Designing a minibinder for a phosphoribulokinase/uridine kinase domain-containing protein

A tyrosine flanked by a glutamate and a valine marks the strand where this 70-residue minibinder meets its target, a phosphoribulokinase/uridine kinase domain-containing protein. All structures here are computed, and every effect on binding is a prediction drawn from them rather than a measurement.

Target sequence: MIKILGDKKIFKKEHFKIKDLILPKIIKKYYHCNMVVTIGGESGTGKTEVASLLQESLWENNRIRCKIIHEDDYYIVLWNERNKLRKKSGINSVGMNEIDWLKINKIVDDFKNEKKKLYVQRIHKYTNSIEYVITNSKYIDILIIEGLYTNNLDRKDFGIYLEGTYKDTKKFREERQKEVINNFRIKVLKQEHKEVLKTKKMSDLIIPFLNKVK

Starting binder: QFPPFKTREDLPPGEGVVVIDKNGKLLQLIPPSDDDDDDAEVFFNTSIDDLNFDDDDDEDLLEFLRSIVQ

Predicted starting complex, target first:
Amino acid sequence: MIKILGDKKIFKKEHFKIKDLILPKIIKKYYHCNMVVTIGGESGTGKTEVASLLQESLWENNRIRCKIIHEDDYYIVLWNERNKLRKKSGINSVGMNEIDWLKINKIVDDFKNEKKKLYVQRIHKYTNSIEYVITNSKYIDILIIEGLYTNNLDRKDFGIYLEGTYKDTKKFREERQKEVINNFRIKVLKQEHKEVLKTKKMSDLIIPFLNKVK
Amino acid sequence: QFPPFKTREDLPPGEGVVVIDKNGKLLQLIPPSDDDDDDAEVFFNTSIDDLNFDDDDDEDLLEFLRSIVQ
């Protein structure tokens, strides 16, 4: 049983299809070295669900062990304070610069340098407490890093971009019920769209949005 | 309101956990363990100075704890 940390996952048939498209590409590139895979794209494109399905399939089919890192756990400003600062600083403050890339890059560097222990951050959104999972890097074959802007990460070995704009994903985002839908959230989603799109050219595999609403 | 505390049974073998509050106070520490250690230690609301680290392998963990605990 996979314990779900963070946001609730809802697995759709499209997520399994996306996993099936990606899985052979990862296996082809895997050479029994520490491999970093990024999964990027806008909110609601299924990044977290696809990461979980890949982790499960790589273990079940190939005995390849994956550790998943969530970009959402590495915001410089904690969840409850983030929108307050965005309103104060203006909507153009929304984007890649909100992420603590120093912490993410350190984990990637430690993983690639085969440091014995990795310290993986998780944030408890409602209490703002910080959890660090201490894991032995020798039991990790693939580090999967999923989040909006992850294809901006220079030291990735394979970057996956899930297409889908905030308009495409509206229905799925509403089903998850994890966000307050208001005019400010729409402004954030529009700005995230602009910032995420900048990472597409740095991706190795682009997956079209499979559940396009006519 | 505090996060749900973990037990050794909640963690995969070989993993540990450190939990701090928003102010850097150490709330929980479960050191990594490679086996089903029935007397595995779980620490609550303790000072780093009170932790018994006699092993050179624990020096990395000590350095990490000093970097995040206030």

In the starting model, the binder's strand pairs with target Ile130, Tyr132 and Ile134, and its helix lies by target Tyr119. Each candidate is compared with the working design, the best so far. Mutations are always in the binder. Residues numbered above 70 are the target's, and lower-numbered target residues are flagged.

What happens with F2M and G16K, where Phe2 grazes Thr127 and strand residue Gly16 makes a backbone hydrogen bond to Ile134? Predicted binding is far weaker. Lys16 keeps the bond but sits near Lys117, and Val18 and Pro32 lose Ile134. Charge repulsion or crowding may be responsible.

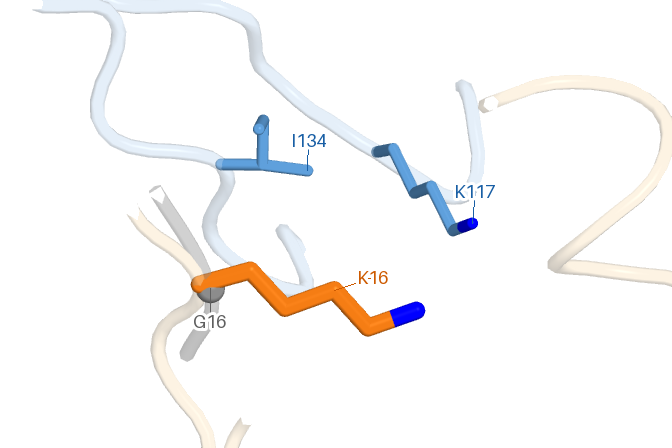
G16K near target Lys117 and Ile134, with the old side chain gray, the new one orange and target residues blue. Only one of the repeated predictions is pictured each time, with dashes for its possible hydrogen bonds; a bond that most other predictions lack is treated as absent in the text.

How do V17A, I20S, D21Y and P32A fare? Val17 rests on Glu131, Ile20 bonds to the Ile130 backbone and packs against Ile130 and Tyr132, Asp21 skims Ser129, and Pro32 meets Ile134. The predicted loss is large. Ser20 gives up both bond and packing, and Ala17 leaves Glu131, probably loosening the paired strands.

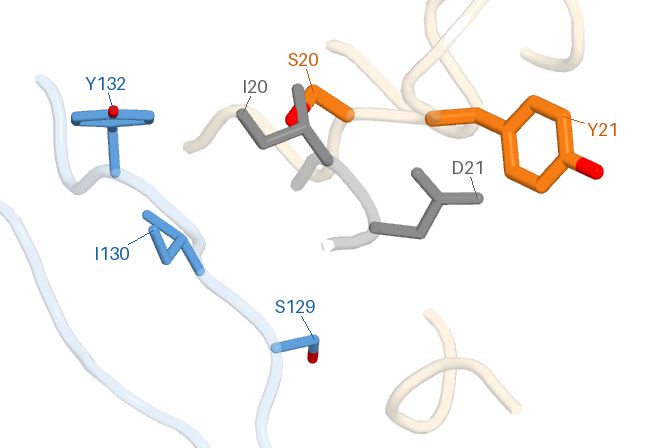
I20S and D21Y with target Ser129, Ile130 and Tyr132.

What about K6Y and V18I? Loop residue Lys6 forms a salt bridge with Glu131, while strand residue Val18 bonds to the Tyr132 backbone and touches Ile134. This candidate is predicted to bind more tightly and becomes the working design. Tyr6 hydrogen-bonds to Glu131 and leans on it, and Ile18 spans Tyr119, Tyr132 and Ile134. Either may help by burying more surface.

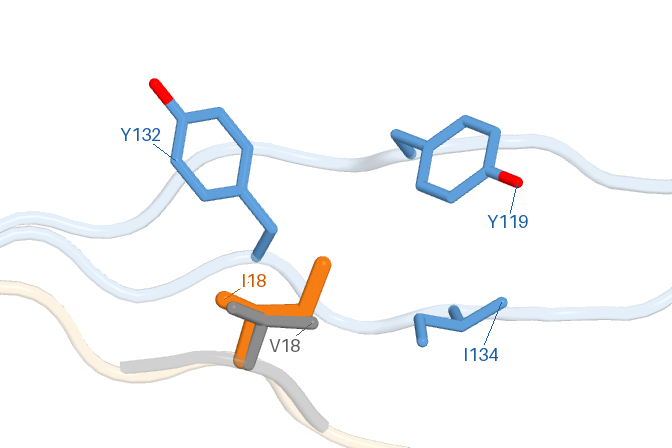
V18I with target Tyr119, Tyr132 and Ile134.

Do the loop mutations F2L, P4E, K22A and D39E matter? Phe2 grazes Thr127, Pro4 rests on His124, Lys22 meets Asn128, and Asp39 has no steady partner. Predicted binding is about the same, so none is kept. Ala22 still reaches Asn128, suggesting that this contact needs no long side chain.

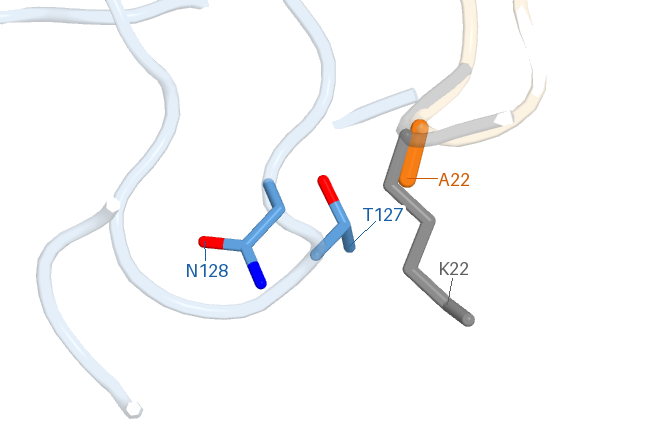
K22A with target Thr127 and Asn128.

And if F2L and P4E come with V19I and E59Q? Strand residue Val19 only brushes Ser129, Ile130 and Glu131, and helix residue Glu59 has no lasting target contact. The predicted effect is positive, and all four carry forward. Ile19 packs on Glu131, Pro3 regains His124, and Phe5 bonds through its backbone to target Lys3. The fuller side chain at 19 is a plausible contributor, though untested alone.

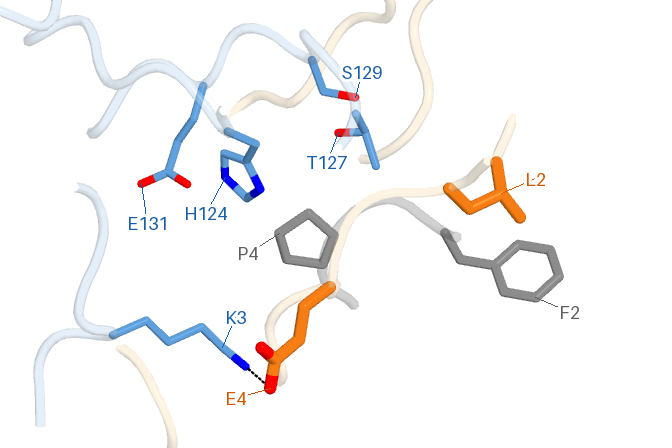
P4E and F2L with target Lys3, His124, Thr127, Ser129 and Glu131.

What comes of D34E and L61I, with Asp34 free in a loop and helix residue Leu61 skimming Tyr119 and Ile134? The prediction hardly moves, and both are set aside. Ile61 settles against Lys117 and Ile134, while Asp60 trades Lys115 and Tyr119 for Lys117. These changes may cancel.

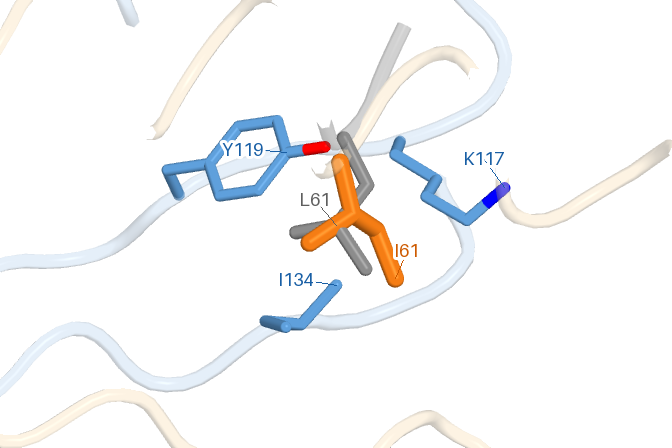
L61I with target Lys117, Tyr119 and Ile134.

How does the design respond to E9I, V17F, I19K and I20M? Glu9 has no steady partner, Val17 and Ile19 lie on Glu131, and Ile20 lies on Ile130 and Tyr132. It is predicted to bind more weakly. Lys19 gains a salt bridge to Glu131, but Met20 retains only the backbone bond, and Pro3 and Phe5 lose their contacts. Those losses may outweigh the new charge pair.

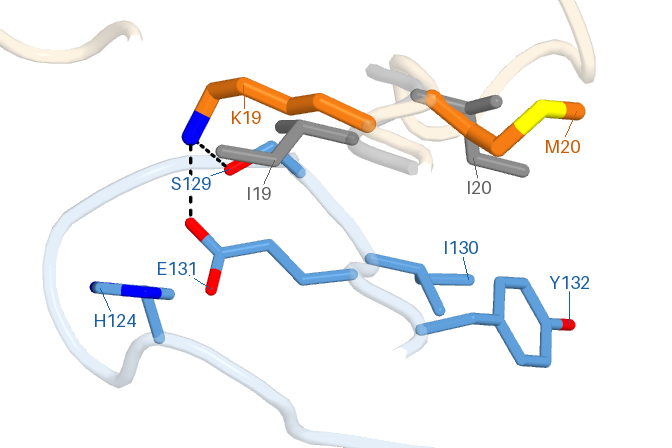
I19K and I20M with target His124, Ser129, Ile130, Glu131 and Tyr132.

What if I20L alters that same contact with Ile130 and Tyr132, alongside D36P in a free loop? Predicted binding is essentially unchanged, and neither is adopted. Leu20 keeps the backbone bond without the packing, so lost packing here need not be costly by itself.

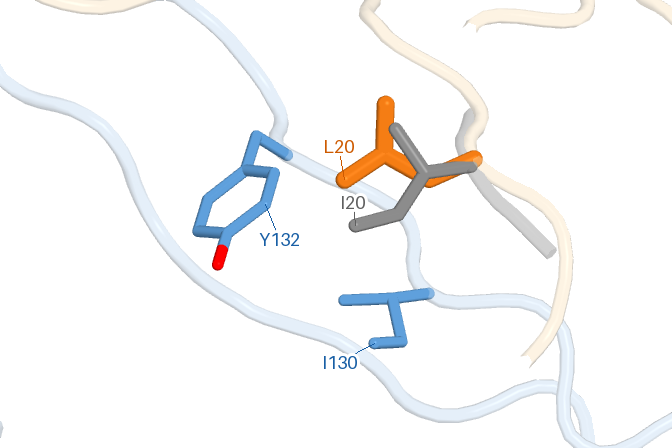
I20L with target Ile130 and Tyr132.

Where do D38E, T46V, L61V and S67E lead? Of the old residues, only Leu61 reaches the target, lightly, at Tyr119 and Ile134. The candidate scores level with the working design, which stays. Val61 meets Lys117 and Ile134 as isoleucine did, and Asp60 makes the same trade, again perhaps an even exchange.

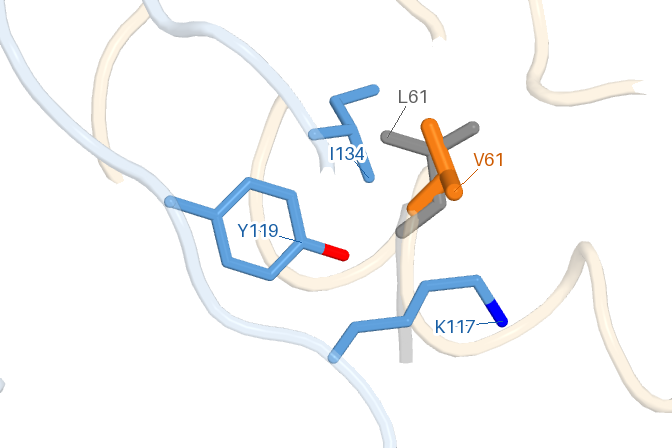
L61V with target Lys117, Tyr119 and Ile134.

What follows from P3N, F5E, P32Y and L61V? Pro3 rests on His124 and Ser129, Phe5 bonds to target Lys3, Pro32 meets Ile134, and Leu61 grazes it. The predicted effect is negative. Asn3 shifts to target Met1 and Ile2, and Tyr32 adds Lys117 and a hydrogen bond to Asn136. Rearranging the N-terminal loop may be costly, but the contacts give no clear explanation.

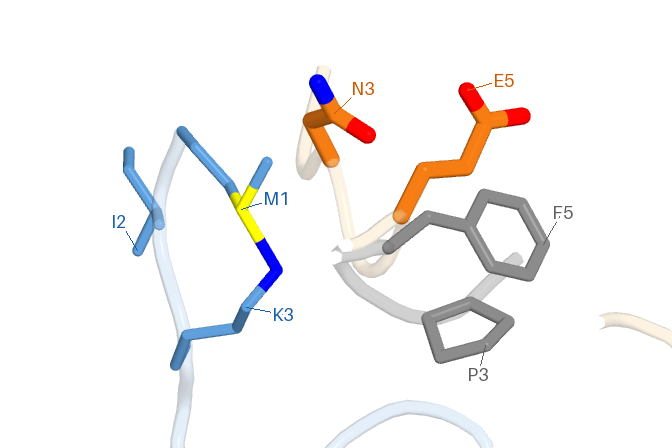
P3N and F5E with target Met1, Ile2 and Lys3, the old binder laid onto the new pose.

How about E4D, I18P, I20V and D60E? Glu4 brushes His124, Ile18 and Ile20 bond to the target strand, and Asp60 holds Lys115 and Tyr119. Predicted binding is much weaker. The pose shifts, both strand positions lose their backbone bonds, and Glu60 nears the like-charged Asp110. Proline has no amide hydrogen to donate, so Pro18 probably disrupts the pairing.

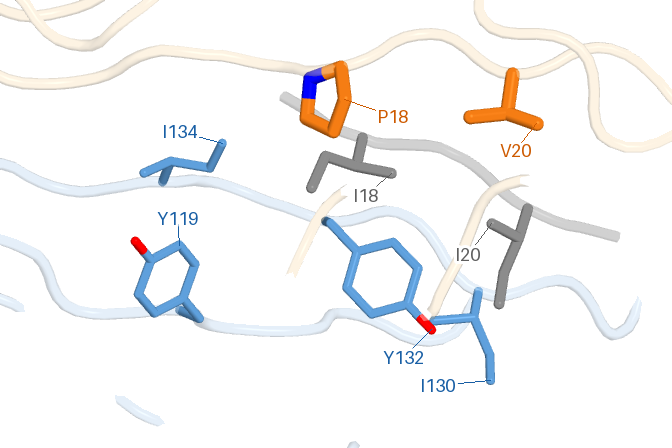
I18P and I20V with target Tyr119, Ile130, Tyr132 and Ile134.

What do P12I, G16F, I19F and K22Y do? Pro12 is free, Gly16 bonds to Ile134, Ile19 touches Glu131, and Lys22 touches Asn128. The candidate scores far below the working design. Tyr22 gains contacts, including Leu78 and Trp79, and Phe19 reaches His124, yet Pro3 and Phe5 lose hold. As with lysine, a bulky residue at 16 accompanies a large loss, hinting that room there is limited.

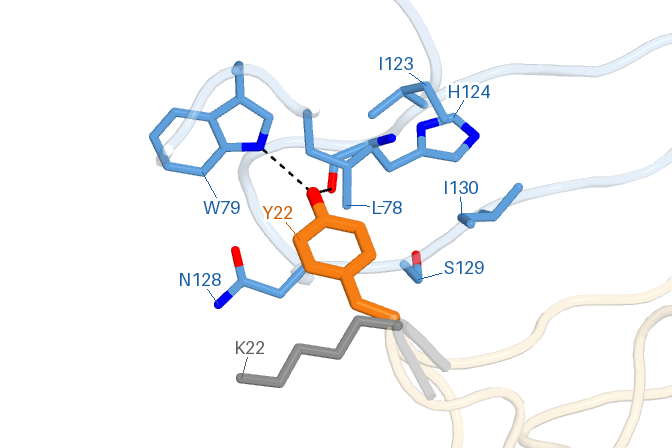
K22Y with target Leu78, Trp79, His124, Asn128, Ser129 and Ile130.

What is the effect of E15V and K22T, when loop residue Glu15 pairs with target Lys67 and hydrogen-bonds to Thr135, and Lys22 meets Asn128? There is little predicted change, and the working design stands. Val15 forfeits both polar links, while Thr22 adds a backbone bond to Asn128 and touches Leu78 and Trp79, possibly compensating.

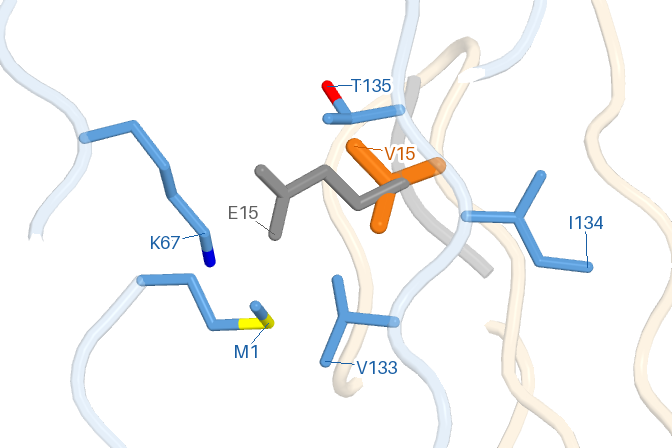
E15V with target Met1, Lys67, Val133, Ile134 and Thr135.

What happens when I20L and L61I join the helix mutations D58N and I68V? Ile20 and Ile68 both touch Tyr132, Leu61 skims Ile134, and Asp58 is free. The result is a predicted gain, and all four are kept. Leu20 and Val68 both pack on Tyr132, while Ile61 and Asp60 engage Lys117, which Asn58 brushes. I20L and L61I each appeared in neutral candidates, so the benefit may come from the other two or from the combination.

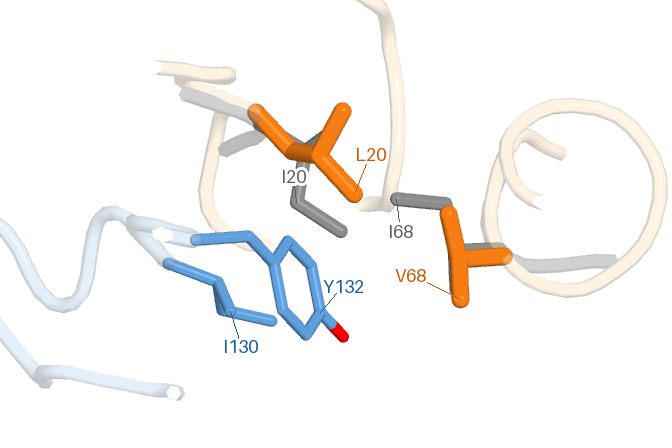
I20L and I68V with target Ile130 and Tyr132.

Do K22P and D34E make a difference, with Lys22 on Asn128 and Asp34 unengaged? Predicted binding holds steady, and neither carries forward. Pro22 keeps Asn128, and Glu34 hydrogen-bonds to Tyr139, a peripheral link that seems to add little.

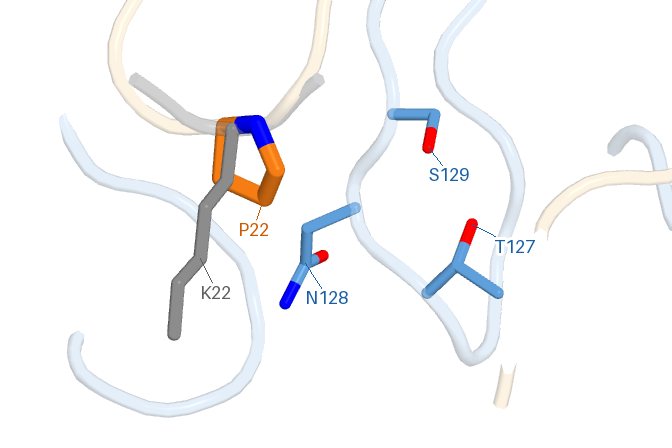
K22P with target Thr127, Asn128 and Ser129.

How do E4I, D10P, N58R and F64K compare? Glu4 rests on target Met1, Asp10 is free, Asn58 brushes Lys117, and helix residue Phe64 lies against Tyr119 and Tyr132. This candidate is predicted to bind far more weakly. The pose shifts, Lys64 finds no steady partner, Ile18 loses Tyr119, and Tyr6 loses Glu131. Swapping an aromatic ring for a charge probably breaks up the hydrophobic cluster.

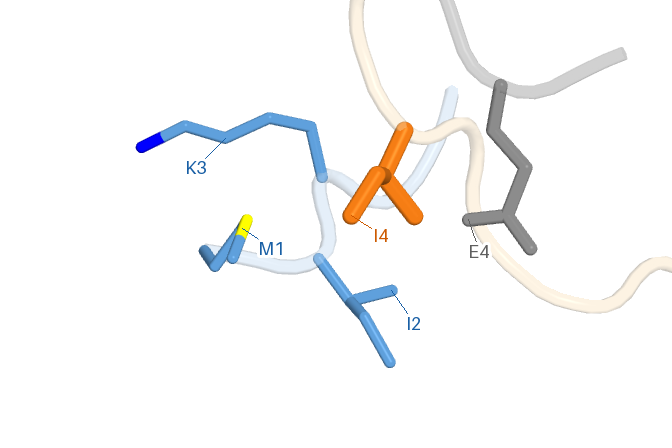
E4I with target Met1, Ile2 and Lys3.

The best design carries F2L, P4E, K6Y, V18I, V19I, I20L, D58N, E59Q, L61I and I68V. It has a confidently modelled interface and is predicted to bind far more tightly than the start.

Final binder: QLPEFYTREDLPPGEGVIILDKNGKLLQLIPPSDDDDDDAEVFFNTSIDDLNFDDDDNQDILEFLRSVVQ

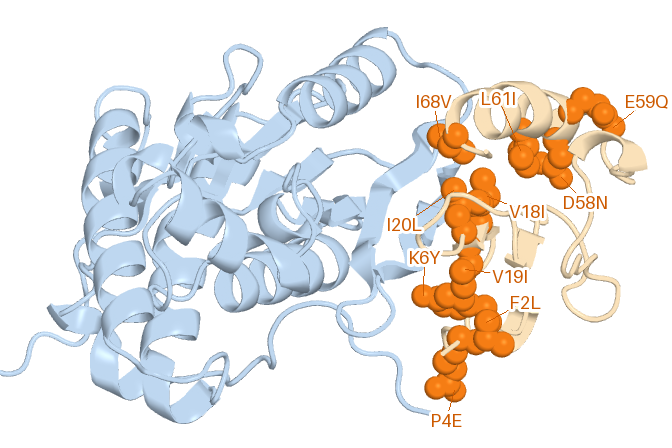
The final complex, with the target pale blue, the binder pale orange and side chains that differ from the start as orange spheres.

The predictions favor a binder strand whose positions 16, 18 and 20 keep their backbone bonds to target Ile134, Tyr132 and Ile130, with glycine at 16, isoleucine at 18 and leucine or isoleucine at 20. They favor covering target Tyr119, Tyr132 and Ile134 with that strand, an aromatic ring at 64 and aliphatic residues at 61 and 68. Around these, the best model places Tyr6 and Val17 against target Glu131, and acidic residues at 15, 57 and 60 against target lysines. Position 22 tolerates alanine, threonine or proline.

Although mutations were never tested singly, the predictions argue against bulk at 16, proline at 18, serine or valine at 20 and lysine at 64. Extra contacts at the rim bring little predicted benefit.